The target was a putative acyltransferase from Bacilli.

Target sequence: MEDYLERGQVFALFDQDGTAELIGVYVLLKTRPGTMELVNLAIREEFRRKGYGKRLIKDALTRSKQAGIRTLEVGTANSSLGPLELYLKCGFRMTHLDLDFFRRHYPEPIFENEVECRDMVRLKHDL

Starting binder sequence: MIVKYNLSYKIVKVVIKFIKALKILEKLKKEGKLSKFEKKFLKDFKKELKKEEKKYKDEESKELLTALVKAFFKLL

Predicted structure:
């Protein structure tokens, strides 16, 4: 039975030191048979640049492979150069651009390092 | 530390909205672009998050929503 359209999985990394603070989070959604998307990976600002992003991406790849998934997809903004570099280092390959994604989905322009977040860069990893 | 939450689609959609909002608000705060109005909106949003946290009875949903609420309080 394939129940991939009705359920989703959220994965949260917590700080183990007493407070159990949320460090980061990502979502896996099954988009079609054999394919998952890594959605909304986020590391809280205070915990960035400590390897947690790479750890979460590798966790997502491992979990997807163990679940029999053949392809893991992800998107990141054209302006998000750090995440793009990170996905590429983890073995993702760019597939296409979804032009004007952010203008269609957000009411105001968003800027990152003086670059408009305008397009979604789509990537995939074969498993 | 990595906790898996296997949630209904309805709850996952709520979580996705909260994660997106958190990412945007953190960027605005870091860039000094949060206004007093936006901070009041954030406080009201956090109150709504706590209301949603109390509505869900299963431990997985409550734990995750609690963690999201705590993260939003740190933006203030």

All structures and binding effects described here were computed, and none was measured.

## Mutant 1

The binder received Ile19Val and Lys30Val in its first helix. Ile19 had rested against the target's Val25 and Asn40, while Lys30 had formed a salt bridge with target Glu45, close to the like charge of Arg48. The prediction was that the pair left binding about unchanged, and it was not kept. Val19 retained both neighbours. Val30 gave up the salt bridge but also escaped the repulsion, effects that may have cancelled.

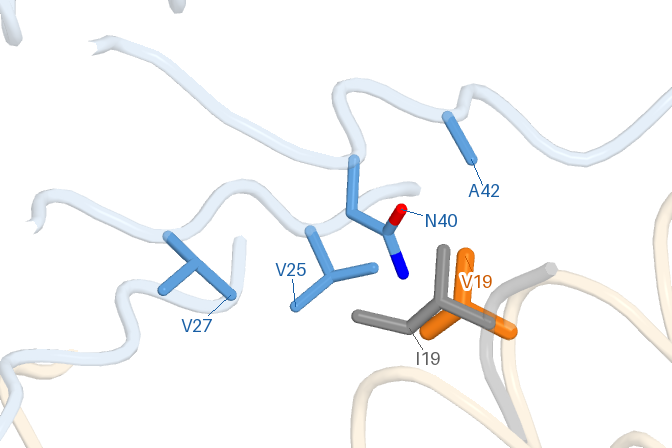
Ile19Val, with the old side chain in gray, the new in orange, and target Val25, Val27, Asn40 and Ala42 in blue. These views use one predicted model apiece and draw its polar contacts as dashes; only those that persist from model to model count as bonds in the text.

## Mutant 2

Met1His changed the binder's first residue, which had a backbone hydrogen bond to target Phe14 and touched Gln16. Val15Phe enlarged a first-helix residue lying against target Val10. Set against the working design, this mutant was predicted to underperform, and it was dropped. It could not be placed reliably on the target; crowding by the phenylalanine ring was one possible cause.

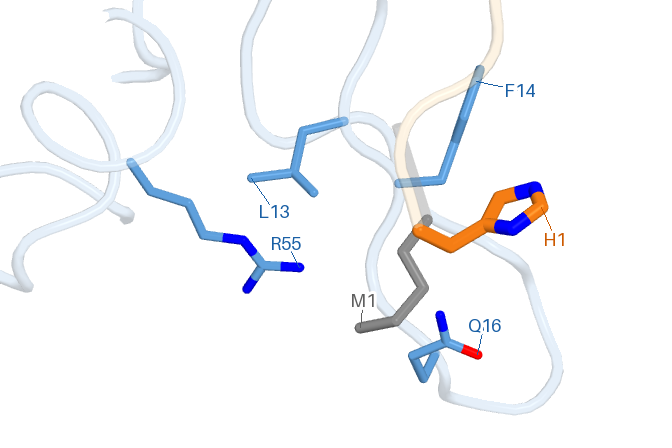
Met1His beside target Leu13, Phe14, Gln16 and Arg55.

## Mutant 3

Lys4Phe altered the binder's strand where it met target Gln9 and Phe11, and Lys23Tyr altered the first helix at target Ala42. With both installed, the binder was expected to prove far inferior, and neither was kept. Its position on the target was too uncertain for contacts to explain the loss.

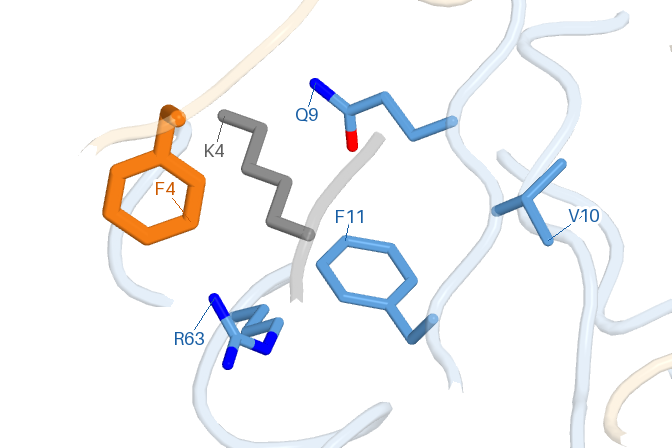
Lys4Phe, laid onto the earlier design's pose, with target Gln9, Val10, Phe11 and Arg63.

## Mutant 4

Lys4His replaced the same lysine beside target Gln9 and Phe11, while Ala67Val enlarged a third-helix residue touching target Phe14. Modelling suggested that binding stayed much the same, so the working design stood. His4 kept its neighbours and added a hydrogen bond to target Gln9, and Val67 also reached target Leu22. Binder Tyr5 lost contact with target Phe14, perhaps offsetting those gains.

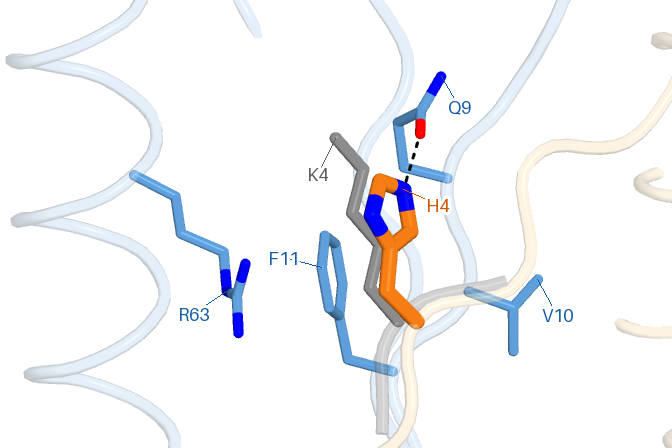
Lys4His with target Gln9, Val10, Phe11 and Arg63.

## Mutant 5

Ile2Gln came with the third-helix replacements Glu63Val and Leu68Met. On the binder's strand, Ile2 had nestled among target Phe11, Leu13, Leu56 and Asp59; binder Glu63 had no lasting partner, and Leu68 only grazed target Leu22. The set ranked far below the working design in predicted binding and was discarded. No dependable bound arrangement emerged. A polar amide plausibly suited the largely hydrophobic site poorly, although the helix changes could have contributed.

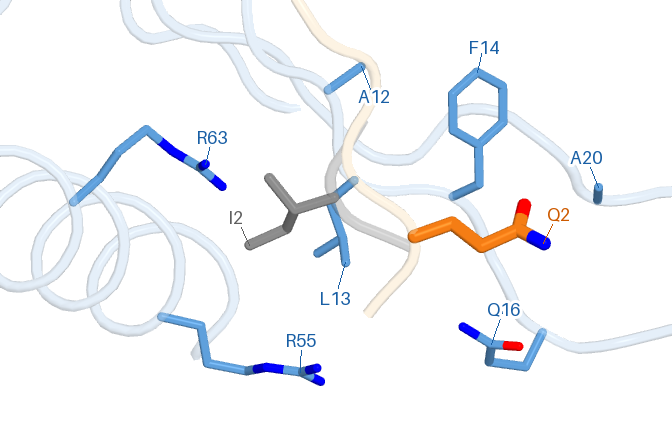
Ile2Gln near target Ala12, Leu13, Phe14, Arg55 and Arg63.

## Mutant 6

Asn6Tyr changed a binder loop residue whose backbone hydrogen-bonded to target Arg7, and Lys23Trp changed the contact with target Ala42. Carrying both, the binder was expected to be roughly equivalent, and they were not adopted. Tyr6 kept the bond and leaned on target Arg7 and Gln9, while Trp23 still met Ala42. Tolerance of so large a ring at position 23 hinted that Lys4Phe had been the trouble in mutant 3.

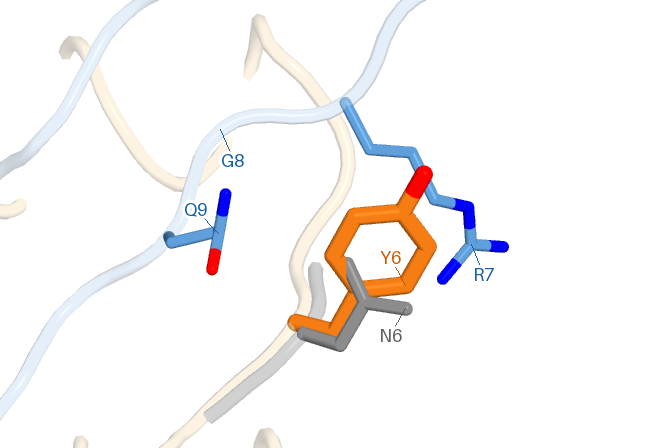
Asn6Tyr alongside target Arg7, Gly8 and Gln9.

## Mutant 7

Ile2Ala shortened the strand residue seated among target Phe11, Leu13, Leu56 and Asp59. Tyr5Trp enlarged one that paired backbones with target Val10 and touched Val10 and Phe14. The prediction was that these replacements greatly weakened binding, and they were rejected. The binder had no well-defined placement. Alanine probably left the hydrophobic site underfilled, though tryptophan may also have fitted badly.

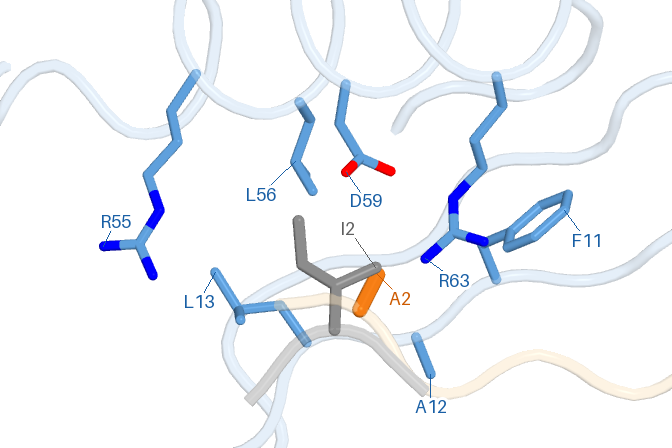
Ile2Ala among target Phe11, Leu13, Leu56 and Asp59.

## Mutant 8

Lys4Trp and Tyr5His changed adjacent strand residues, the first facing target Gln9 and Phe11, the second target Val10 and Phe14. Compared with the working design, the pair was predicted to fall far short and was dropped. No trustworthy contacts were available, but the result fitted the idea that position 4 accepted polar lysine or histidine more readily than a large hydrophobic ring. His5 remained another suspect.

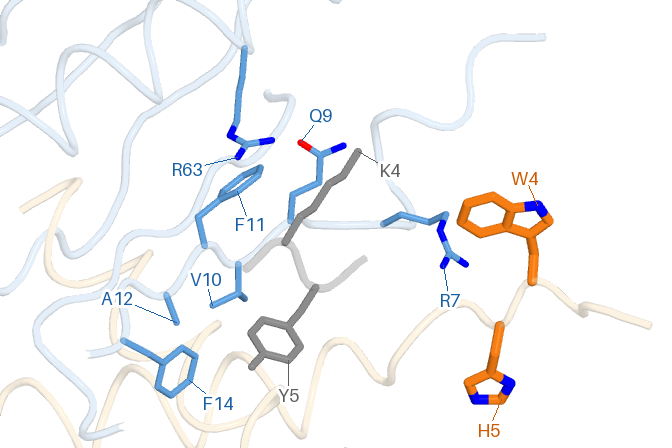
Lys4Trp and Tyr5His, laid onto the earlier design's pose, with target Gln9, Val10, Phe11 and Phe14.

## Mutant 9

Leu7Glu replaced a loop residue that covered target Val10 and shared a backbone hydrogen bond with Gly8. Lys74His replaced a third-helix lysine that bridged to target Glu21 and Glu46, near Arg44. With these in place, the binder was expected to be much poorer, and neither stayed. The complex was poorly defined. Putting a charge against valine and removing salt bridges were both plausible costs.

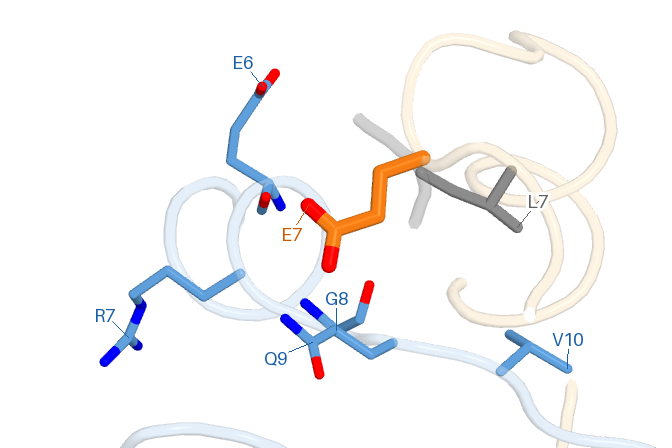
Leu7Glu beside target Glu6, Arg7, Gly8, Gln9 and Val10.

## Mutant 10

Ile16Phe and Lys30Arg both lay in the first helix. Ile16 had touched target Val27 and Asn40, with a backbone hydrogen bond to the latter, and Lys30 had paired with target Glu45. The calculation indicated essentially unchanged binding, so the working design remained. Phe16 reached target Val39 but lost the hydrogen bond, possibly an even trade, and Arg30 behaved as lysine had.

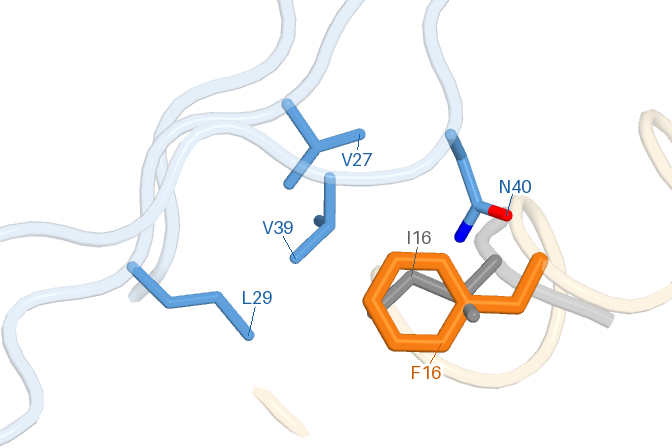
Ile16Phe with target Val27, Leu29, Val39 and Asn40.

## Mutant 11

Ile19Met changed the helix residue against target Val25 and Asn40, and Glu31Gly changed a loop residue that only brushed target Phe111. This mutant was predicted to outperform the working design by a wide margin and took its place. Met19 kept both contacts and added target Tyr26 and Ala42. Binder Phe18 and Phe37 gained target Leu22 and Pro107, respectively, while binder positions 16, 23 and 30 shed contacts. Unbranched methionine may have reached further across the target's sheet, and glycine may have let the helices settle; their effects were not separated.

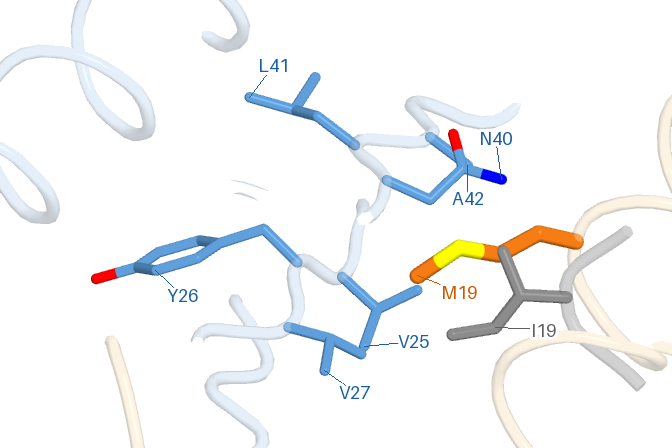
Ile19Met against target Val25, Tyr26, Asn40 and Ala42.

## Mutant 12

Val3Lys altered a strand residue that paired backbones with target Ala12 and touched Phe14, and Lys30Arg again altered the partner of target Glu45. With the two installed, the binder was expected to prove about equal, and they were not retained. Lys3 preserved valine's contacts and Arg30 kept the salt bridge, although binder Ile2 lost target Phe11. Backbone pairing seemed to matter more than side-chain identity at position 3.

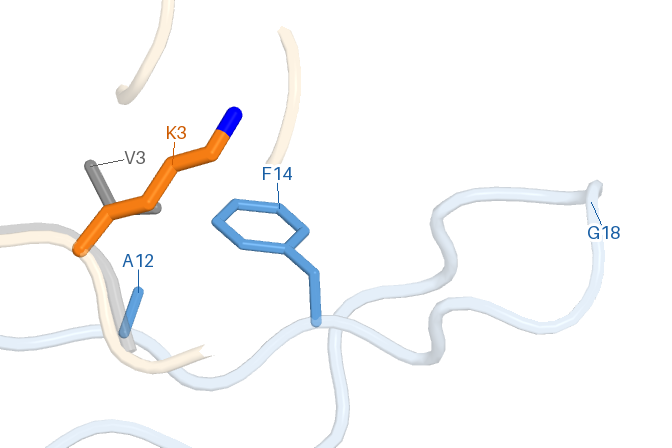
Val3Lys near target Ala12, Phe14 and Gly18.

## Mutant 13

Lys20Val replaced a first-helix residue in faint contact with target Tyr106, and Ala71Asp a third-helix residue lying on target Leu22 and Arg44. The prediction was that binding weakened sharply, and both were dropped. Val20 had no steady partner, whereas Asp71 gained a salt bridge to target Arg44 and a hydrogen bond to the Leu22 backbone. Binder Tyr5 lost target Phe14. Stripping water from a carboxylate beside leucine may have cost more than the new bonds returned.

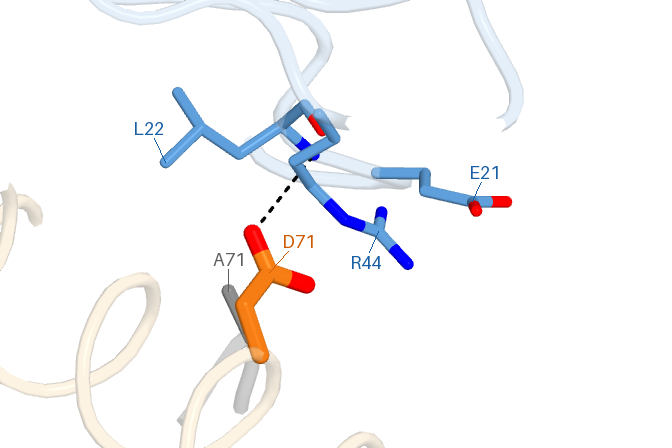
Ala71Asp with target Glu21, Leu22 and Arg44.

## Mutant 14

The first helix received Tyr9Asp, Leu28Arg and Lys30Arg. Tyr9 had touched target Glu6 and bonded to its backbone, Leu28 had no regular target contact, and Lys30 had bridged to target Glu45. In predicted binding the set surpassed the working design, and all three were carried forward. Asp9 formed a salt bridge with target Arg7, Arg28 found no partner, and Arg30 lacked the Glu45 bridge in this model. Charge pairing at position 9 was a plausible contributor, but it was never tested alone.

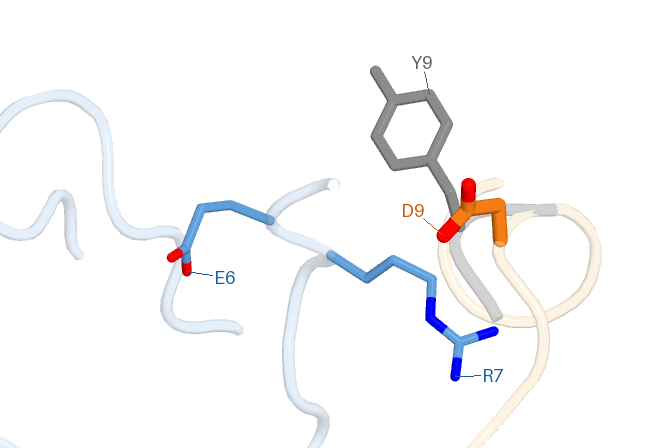
Tyr9Asp beside target Glu6 and Arg7.

## Mutant 15

Val3Lys returned, now with Ala71Val. Binder Val3 had contacted target Ala12 and Phe14, and Ala71 at this stage touched only target Arg44. With both installed, the binder was expected to prove superior, and it became the working design. Lys3 kept its backbone bond but left Phe14, while Val71 reached target Leu22 as well as Arg44. Since Val3Lys had brought no evident gain in mutant 12, better hydrophobic filling at position 71 seemed the likelier explanation, though the backgrounds differed.

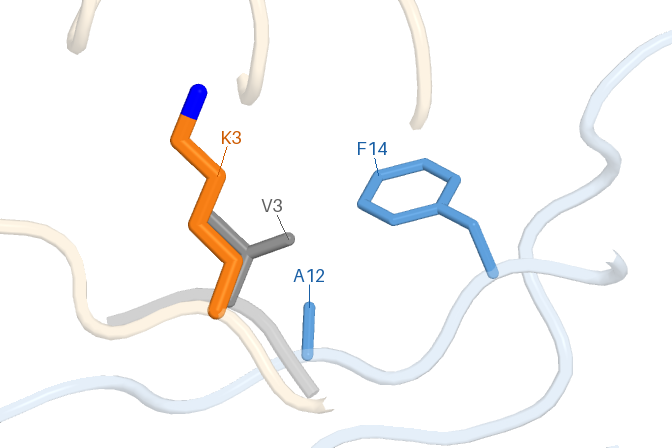
Val3Lys with target Ala12 and Phe14.

## Mutant 16

Tyr5Phe removed the hydroxyl from a strand residue that bonded to the target's Val10 backbone and lay over Ala12 and Phe14. Lys13Asn and Lys29Arg changed first-helix residues without stable target contacts. Modelling suggested that binding hardly changed, and none was kept. Phe5 reproduced tyrosine's contacts and Asn13 remained free. Arg29 gained a salt bridge to target Glu45, perhaps too exposed to water to add much.

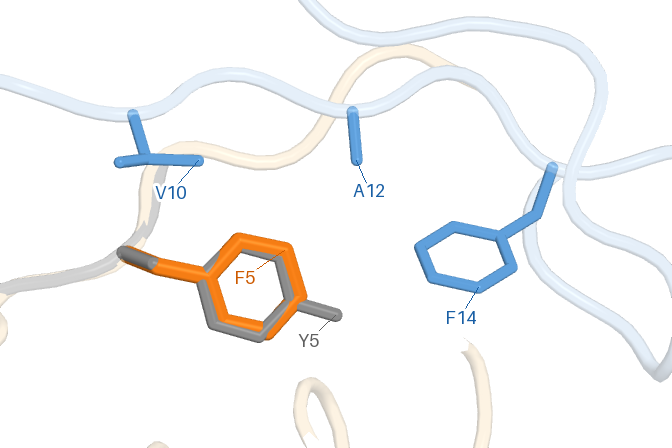
Tyr5Phe over target Val10, Ala12 and Phe14.

## Mutant 17

Leu7Phe enlarged the loop residue on target Val10, and Met19Leu replaced the side chain spanning target Val25, Tyr26, Asn40 and Ala42. Against the working design, the pair was predicted to do far worse and was discarded. Leu19 no longer reached Tyr26 or Ala42. Phe7 stayed on Val10, but nearby binder Tyr5 shifted from target Ala12 to Val10, which binder Val12 no longer touched. Either leucine's shorter reach or crowding around the ring could have been responsible.

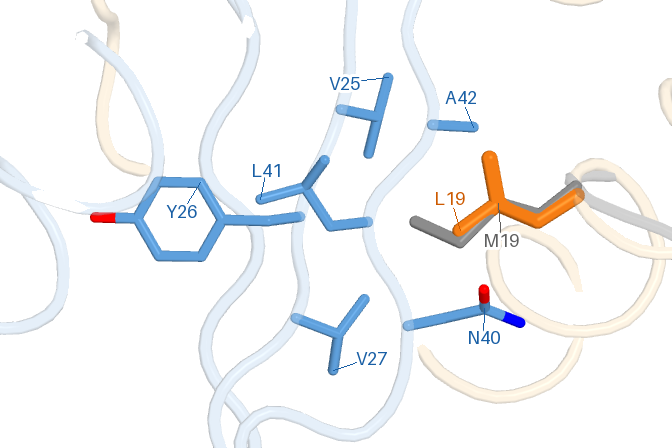
Met19Leu near target Val25, Tyr26, Asn40 and Ala42.

## Mutant 18

Tyr5Phe and Lys13Asn were repeated without Lys29Arg. As before, binder Tyr5 had met target Val10, Ala12 and Phe14, and binder Lys13 had no consistent partner. With just these two, the binder was again expected to be equivalent, and the working design stood. Contacts were unchanged, suggesting that the hydroxyl was dispensable and, by comparison with mutant 16, that Arg29 had added little.

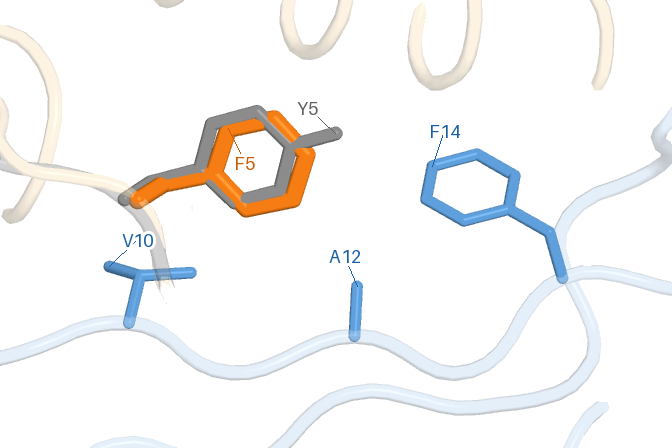
Tyr5Phe beside target Val10, Ala12 and Phe14.

## Mutant 19

Met19Ile restored the original residue where methionine had touched target Val25, Tyr26, Asn40 and Ala42. Lys74Pro replaced the third-helix lysine paired with target Glu21. The prediction was that the pair weakened binding, and it was not kept. Ile19 gained target Leu41 but lost Tyr26, Pro74 made no lasting contact, and binder Glu26 and Arg30 lost their bonds to target Glu45. Reduced reach at position 19, lost salt bridges or proline's disruption of the helix could each have contributed.

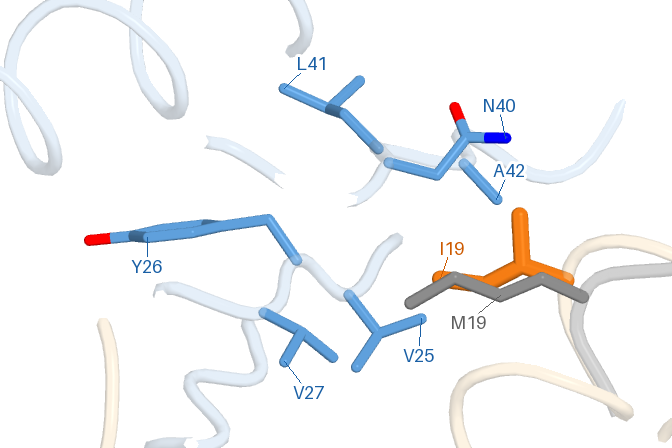
Met19Ile with target Val25, Tyr26, Asn40, Leu41 and Ala42.

## The final design

Mutant 15 was the best design overall and was predicted to bind far better than the starting binder. It carried Val3Lys, Tyr9Asp, Ile19Met, Leu28Arg, Lys30Arg, Glu31Gly and Ala71Val.

Final sequence: MIKKYNLSDKIVKVVIKFMKALKILEKRKRGGKLSKFEKKFLKDFKKELKKEEKKYKDEESKELLTALVKVFFKLL

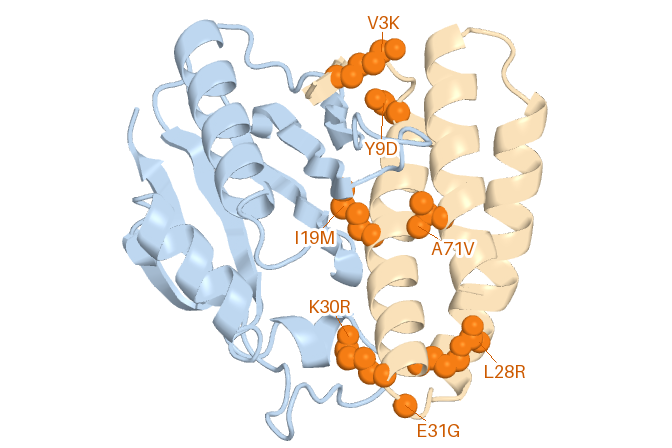
The final complex, with the target in pale blue, the binder in pale orange and side chains that differ from the start as orange spheres.

## What the target wanted

The predictions favored a binder strand paired with the backbone of target Val10 and Ala12, flanked by closely fitted hydrophobic side chains. On the binder, that meant isoleucine at 2 against target Leu13 and Leu56, lysine or histidine at 4, tyrosine or phenylalanine at 5, and aliphatic residues at 7 and 15 around target Val10. Position 3 accepted valine or lysine.

In the binder's helices, they favored long, flexible methionine at 19, the only residue tried there that reached target Tyr26, and a small hydrophobic side chain such as valine at 71, against target Leu22 and Arg44. The best design also placed Asp9 by target Arg7, Arg30 by target Glu45 and Lys74 by target Glu21, with glycine at loop position 31.

Because replacements came in groups, individual liabilities remained inferences. Predicted binding fell in mutants with a small or polar residue at 2, a large hydrophobic ring at 4, 7 or 15, tryptophan or histidine at 5, an acid at 7 or 71, a branched residue in place of Met19, or no lysine at 74. An added salt bridge was no guarantee of a predicted gain, least of all where it put a charge against a hydrophobic part of the target.